Shaping a minibinder against a bacterial EndoU domain

A histidine, able to give or accept a hydrogen bond, sat in a loop at one site on a bacterial EndoU nuclease domain-containing protein from Bacilli. Around it lay a short polar helical stretch and strands bearing phenylalanine, valine and isoleucine. This site was the target for a 66-residue minibinder. All structures and changes in binding described here were computed predictions, and none was checked by measurement.

Target sequence: MENWGKKASRAKVPKVEIPEQSLKHANVGDFTVNPSTGKVSKMKGGGHGQTNIDFLKENGFEVNIEKTYPNGVRTGNVPHHKTPSKRTGTGQSWFPENWTGKDIETAGQQIASQPNFSSAKNGEVIFGDYNGVRVGVIKTDGKIGTIFPDGTKQP

Starting binder: QEQEAALAALARARAIVNAKLMIIDELVDASKGNPGNRRRYKAIQRRLERLFQRLQRLRRFLSRNQ

In silico complex, binder last:
């Protein structure tokens, strides 16, 4: 009976930790709040999942999809974004519509399992492929800081 | 034709600058809580944004002069 080798080789290979805040950042995004009204005012970062698009539309914010790659990755802009380069053109990227927060999480973990992630310095970007999508992961404080699709290069 | 080659080269330059902007935007965003890194990344971001706008103006100029 030879489950021994498989259990030993698979058992407790540590996944790179993804802080809950980093997953919410990558999927939903971060927003400012108008202190006078308490309402969401501007998008300020992350937001690469369909959940971000849904949240923007629920809050009445414009979302412009300018390009859709064959694999479903989308690029465009959010005029209510704090970052000027994301207000027009194709500065914002989103994972395929059918990707869930779990897909984003698993993609990040797979890219971070590459040998070049463990040797990367904080602030380095590591690229890899997951389910036909070119994915970038930024290392922050030894952990996955953010996860995003490459808006300029897809298979 | 020389104009087609110039427009193609410009397209490649714009694509390179756009790729760098997409990365630097994420780095600025990921540098919350680290003021030194954030300042450095924002400086790079501003330089890339200016370059991208110059390339856009050149593209419009070349397209208009066809």

The binder began with its first helix along the site. Its Glu26 hydrogen-bonded to that histidine, the target's His48, formed a salt bridge with target Lys86 and leaned on target Phe148. Binder Ile23, Leu27 and Ala30 lay over the hydrophobic strands. In each round, a script made one or more swaps in the working design, meaning the best binder so far.

Round 1. Asp25→Asn was predicted to leave the binder holding the target more tightly. Like the aspartate, the asparagine hydrogen-bonded to target Ser85 and rested against target Lys86, while the backbone of binder Ala30 gained a hydrogen bond to target Thr140. Removing a charge close to the binder's own Glu26 and Asp29 may have eased repulsion. Asn25 entered the working design.

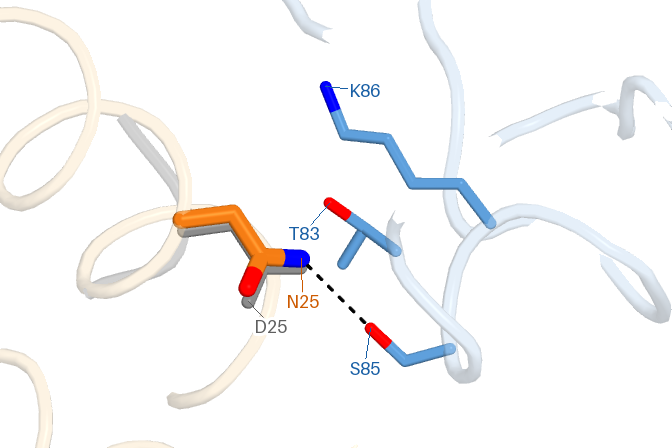
Asp25→Asn beside target Thr83, Ser85 and Lys86, with the old side chain gray, the new one orange and target residues blue. The close-ups each come from a single predicted structure, whose polar contacts are dashed; a bond that most other predictions lack is treated as absent in the text.

Round 2. Leu21→Gly, Glu26→Lys and Ala30→Glu were together expected to weaken the complex greatly, and were discarded. The binder could no longer be placed reliably. Glu26 had paired with target Lys86, so a lysine there would set like charges together. Glycine also removed the side chain that had met target Ser85, so the blame could not be assigned to one swap.

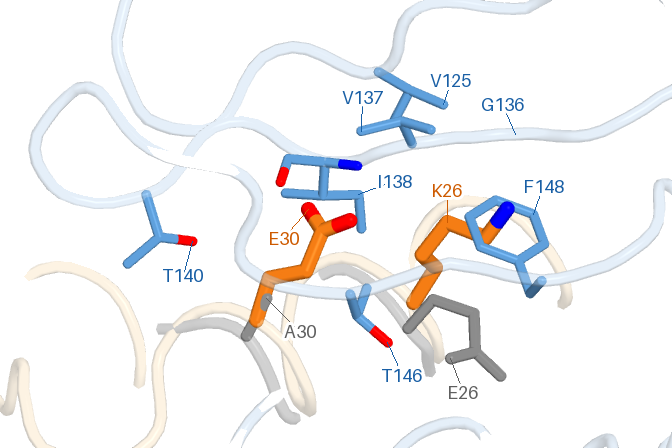
Glu26→Lys and Ala30→Glu laid onto the earlier pose, near target Val125, Ile138, Thr140 and Phe148.

Round 3. Asp29→Gly, Gln45→Glu and Glu49→Asp were predicted to be unfavorable for binding and were not kept. Gly29 lost the hydrogen bond to the backbone of target Gly46 and only grazed target His25. Asp49 still bonded to target Ser85, and Glu45 stayed at the fringe of target Thr83. The binder's Asn25 also lost its bond to Ser85 and Glu26 its salt bridge, suggesting a loosened polar network.

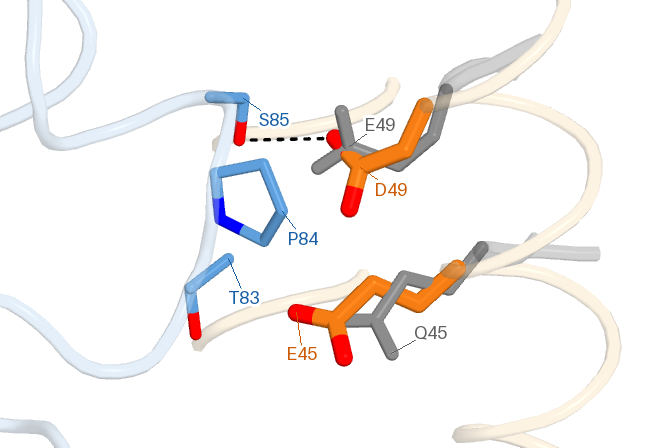
Glu49→Asp and Gln45→Glu beside target Thr83, Pro84 and Ser85.

Round 4. Relative to the working design, a variant with Asn18→Pro, Leu21→Met and Glu26→Asp was predicted to bind far worse, and it was set aside. No dependable binding mode emerged. Proline tends to disrupt a helix and could not supply Asn18's hydrogen bond to target Thr90. Aspartate kept Glu26's charge but may have been too short to reach both His48 and Lys86 on the target.

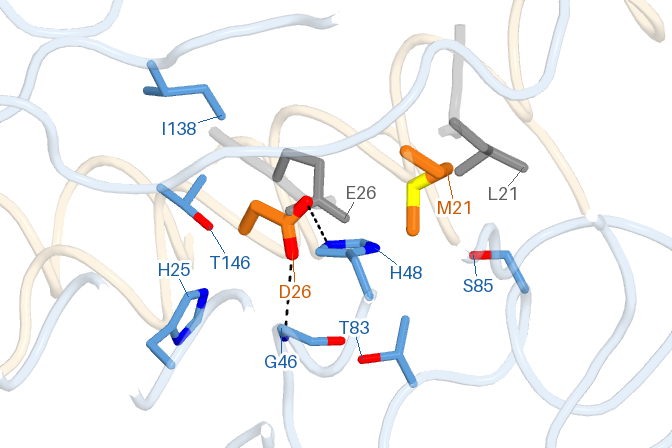
Glu26→Asp and Leu21→Met, with target His25, His48, Thr83 and Ser85.

Round 5. Given Ile23→Tyr, Tyr41→Gln and Glu49→Ser, predicted binding dropped sharply, and the working design stood. Ile23 had nestled against target Phe148, whereas the tyrosine met target Val125. Ser49 only brushed target Ser85, giving up the glutamate's hydrogen bond there and its contact with target Pro84. Gln41 lost a faint touch on target Gly123. Both helices had plausibly lost some of their fit.

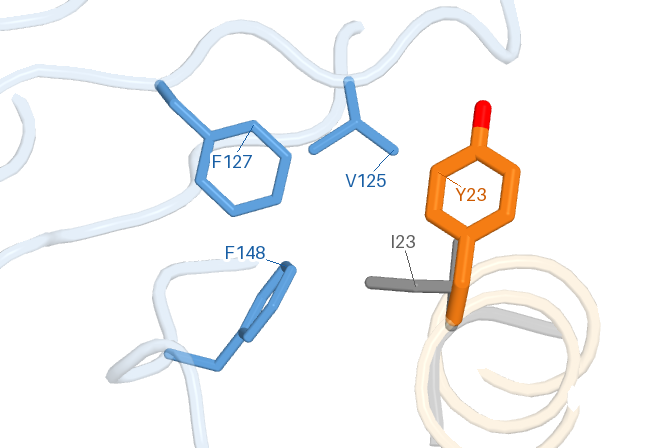
Ile23→Tyr among target Val125, Phe127 and Phe148.

Round 6. Introduced into the working design, Ser31→Thr produced a computed loss in binding and was dropped. Neither residue made lasting contact with the target, so the contacts offered no explanation. The branched threonine may have suited the binder's connecting loop less well.

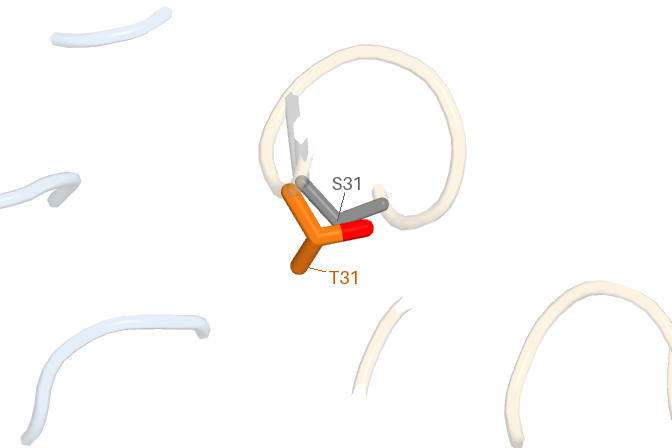
Ser31→Thr, with no target residue close enough to be drawn.

Round 7. Leu21→Asn, Ile23→Met and Glu26→Gly were predicted to leave the binder gripping the target much less tightly, and none was retained. Its position on the target became uncertain. Glycine had nothing to offer Glu26's target partners, His48, Lys86 and Phe148, and it tends to loosen a helix, though the other two swaps may have contributed.

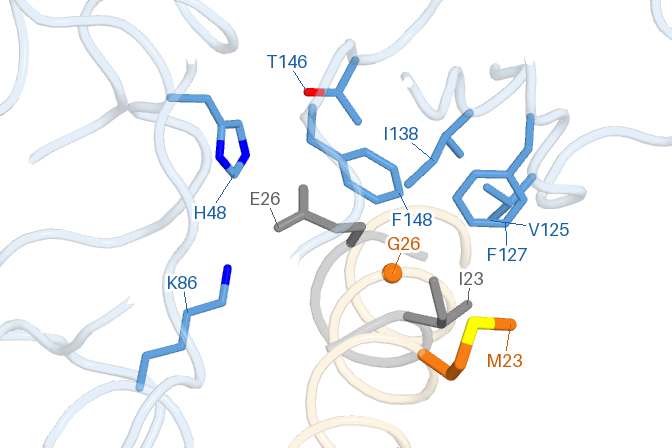
Glu26→Gly and Ile23→Met near target His48, Lys86, Phe127 and Phe148.

Round 8. Met22→Gln was expected to leave the complex about as stable as before. Methionine had lain against target Gly91, Gly151 and Thr152. Glutamine instead met target Phe148 and hydrogen-bonded to target Asp150 and the backbone of Gly151. Meanwhile binder Asn18 lost its bond to target Thr90, and binder Ile23 moved from Phe148 to target Val125. Gains and losses apparently cancelled, and Met22 stayed.

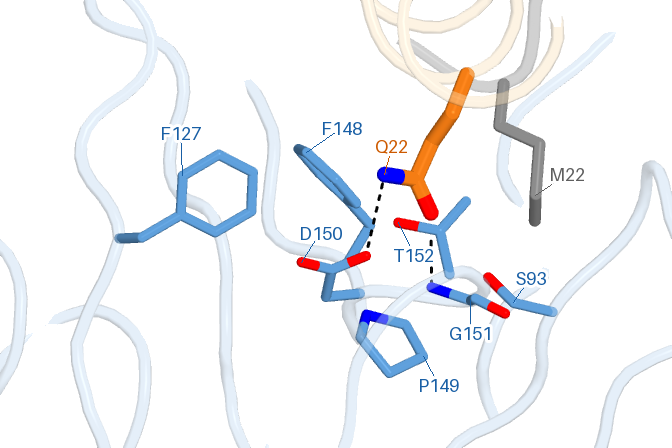
Met22→Gln beside target Phe148, Asp150, Gly151 and Thr152.

Round 9. Leu10→Val was predicted to be roughly neutral for binding and was not adopted. This position in the first helix stood clear of the target with either side chain, which probably explained why a smaller hydrophobic residue made little difference.

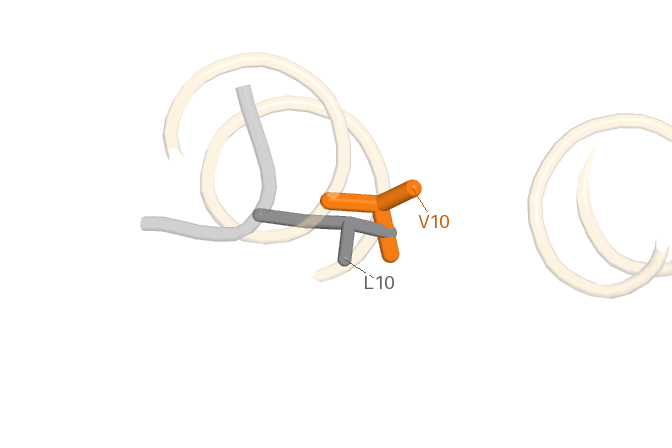
Leu10→Val, with no target residue within drawing range.

Round 10. Compared with the working design, the combination of Leu21→Ser, Leu27→Ile and Tyr41→Asn was predicted to bind worse, so it went no further. Ile27 kept the leucine's contacts with target Val125 and Ile138. However, Ser21 no longer reached target Ser85, Asn41 fell away from target Gly123, and binder Asp29 lost its bond to target Gly46. A new contact between binder Ala30 and target Thr146 seemingly did not compensate.

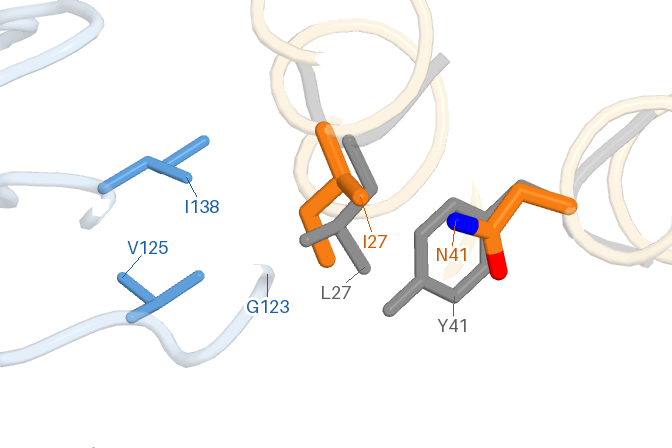
Leu27→Ile and Tyr41→Asn near target Gly123, Val125 and Ile138.

Round 11. With Ile23→Val, Glu26→Gln and Asn37→Phe, modelled binding fell steeply, and the swaps were abandoned. No trustworthy arrangement of the complex was found. Glutamine matched Glu26 in length but could not form a salt bridge with target Lys86, hinting that charge mattered. Valine also offered less surface to target Phe148, while Asn37 had only skimmed target Asn122.

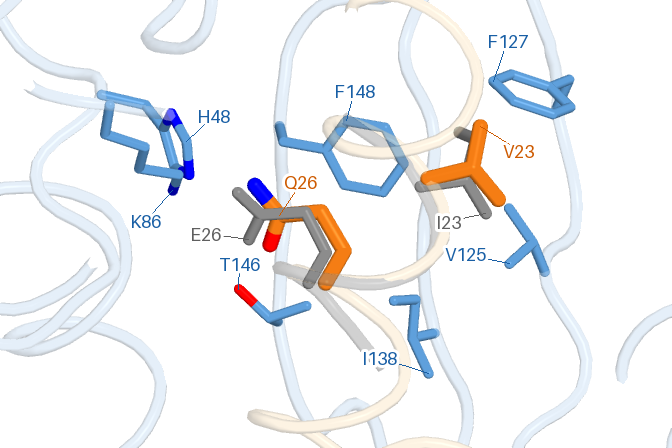
Glu26→Gln and Ile23→Val near target His48, Lys86, Phe127 and Phe148.

Round 12. Leu21→Ile, Asn37→Asp and Glu49→Gln produced a predicted loss in binding, leaving the working design unchanged. None of the new side chains stayed in touch with the target, so the old contacts with its Pro84, Ser85 and Asn122 disappeared. Binder Asn18 and Asp29 also lost their hydrogen bonds to target Thr90 and Gly46, suggesting a disturbance beyond the swapped positions.

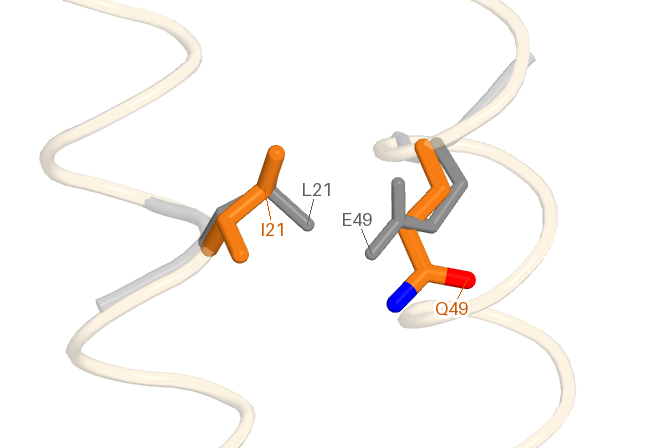
Glu49→Gln and Leu21→Ile, with the old binder laid onto the new pose and no target residue near enough to be drawn.

Round 13. Leu21→Phe, Ile23→Leu and Asn25→Thr greatly weakened the binder's computed hold and were rejected. The complex had no convincing structure, even though Glu26 remained. Threonine may have been too short to keep Asn25's bond to target Ser85, and the reshaped hydrophobic side chains may have fitted poorly against Ser85 and target Phe148.

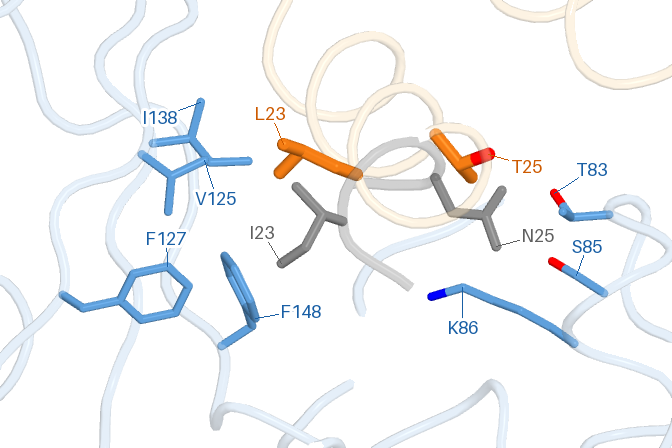
Ile23→Leu and Asn25→Thr near target Ser85, Lys86, Phe127 and Phe148.

Round 14. Met22→Gln, Ala30→Gln and Tyr41→Ile were together expected to strengthen the complex, and all were carried forward. The binder shifted on the target. Gln22 again bonded to target Asp150 and the backbone of Gly151. Where Ala30 had touched target Ile138 and bonded to Thr140 through its backbone, Gln30 bonded to Thr140 and reached target Gly145 and Thr146. Ile41 sat clear of the target. Binder Asp29 gained a bond to target Thr83, while Asn18 lost its bond to target Thr90. Since Gln22 alone had been neutral, the longer reach of Gln30 was a plausible contributor, but it was never isolated.

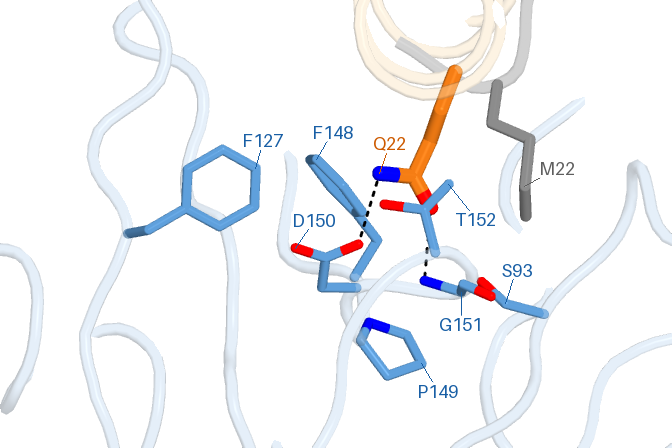
Met22→Gln beside target Phe148, Asp150, Gly151 and Thr152.

Round 15. Ala19→His, Ile23→Trp and Asn25→His were predicted to be strongly unfavorable for binding and were left behind. The binder found no reliable seat. Its Ala19 had grazed target Thr152, its Ile23 had lain on target Val125 and Phe127, and its Asn25 had bonded to target Ser85. Bulky rings at these positions may have crowded the helix off the surface.

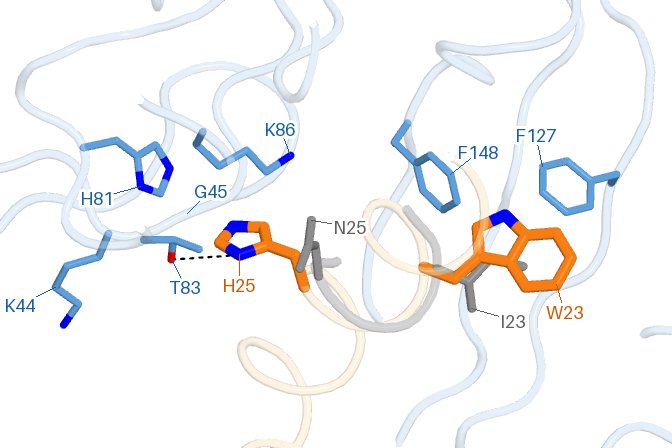
Asn25→His and Ile23→Trp near target Thr83, Lys86, Phe127 and Phe148.

Round 16. Relative to the working design, the Leu21→Ala variant was expected to bind far worse, so leucine stayed. It had made only a glancing contact with target Ser85, and alanine made no lasting one. That small change hardly explained the result. Leucine's particular shape may have helped brace the binder's own helices.

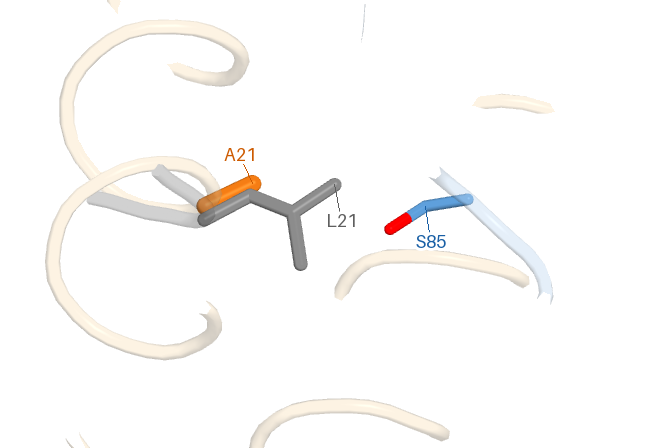
Leu21→Ala beside target Ser85.

Round 17. Given Glu2→Arg, Leu27→Gln and Phe52→Leu, predicted binding rose, and all three joined the working design. Leu27 had rested on target Gly123 and Ile138, whereas Gln27 hydrogen-bonded to the backbone of Gly123. Binder Asn25 regained contact with target Lys86 and binder Gln30 met Ile138, though binder Asp29 lost its bond to target Thr83. Gln27 was the likeliest contributor, but Arg2 and Leu52, both away from the target, could have acted indirectly.

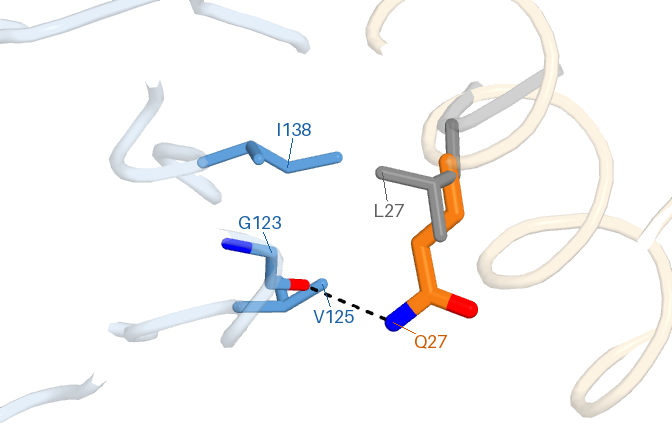
Leu27→Gln beside target Gly123, Val125 and Ile138.

The round 17 design was the best overall, with a confidently modelled interface and far better predicted binding than the start. It carried Glu2→Arg, Met22→Gln, Asp25→Asn, Leu27→Gln, Ala30→Gln, Tyr41→Ile and Phe52→Leu.

Final binder: QRQEAALAALARARAIVNAKLQIINEQVDQSKGNPGNRRRIKAIQRRLERLLQRLQRLRRFLSRNQ

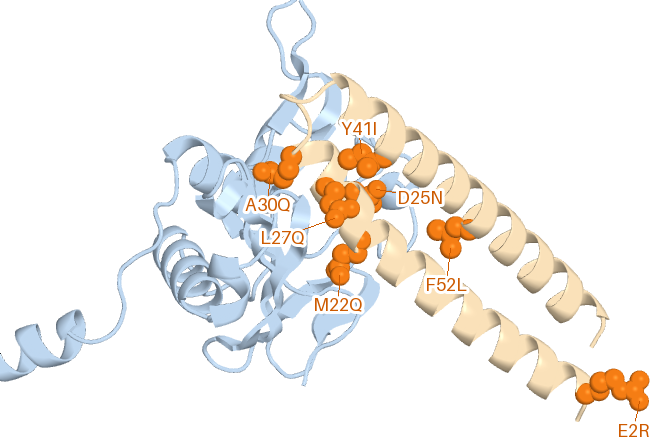
The whole final complex, with the target pale blue, the binder pale orange and side chains that differ from the start as orange spheres.

For this target, the predictions favored a helix with a largely polar face. At its center was binder Glu26, long and acidic enough to join target His48 and Lys86. Beside it, neutral Asn25 bonded to target Ser85, and Asp29 to the backbone of target Gly46. The best design added glutamines at binder positions 22, 27 and 30, which reached target Asp150, Gly123 and Thr140 respectively, though their gains came only alongside other swaps.

The predictions also favored keeping the binder's Leu21 and Ser31, where single swaps hurt, and Glu49 against target Pro84. Every variant that replaced binder Ile23 or Glu26 fared far worse, although neither was changed alone. The changes to avoid appeared to be shortening Glu26 or altering its charge, putting glycine or proline in the contact helix, and adding bulky rings along its binding face.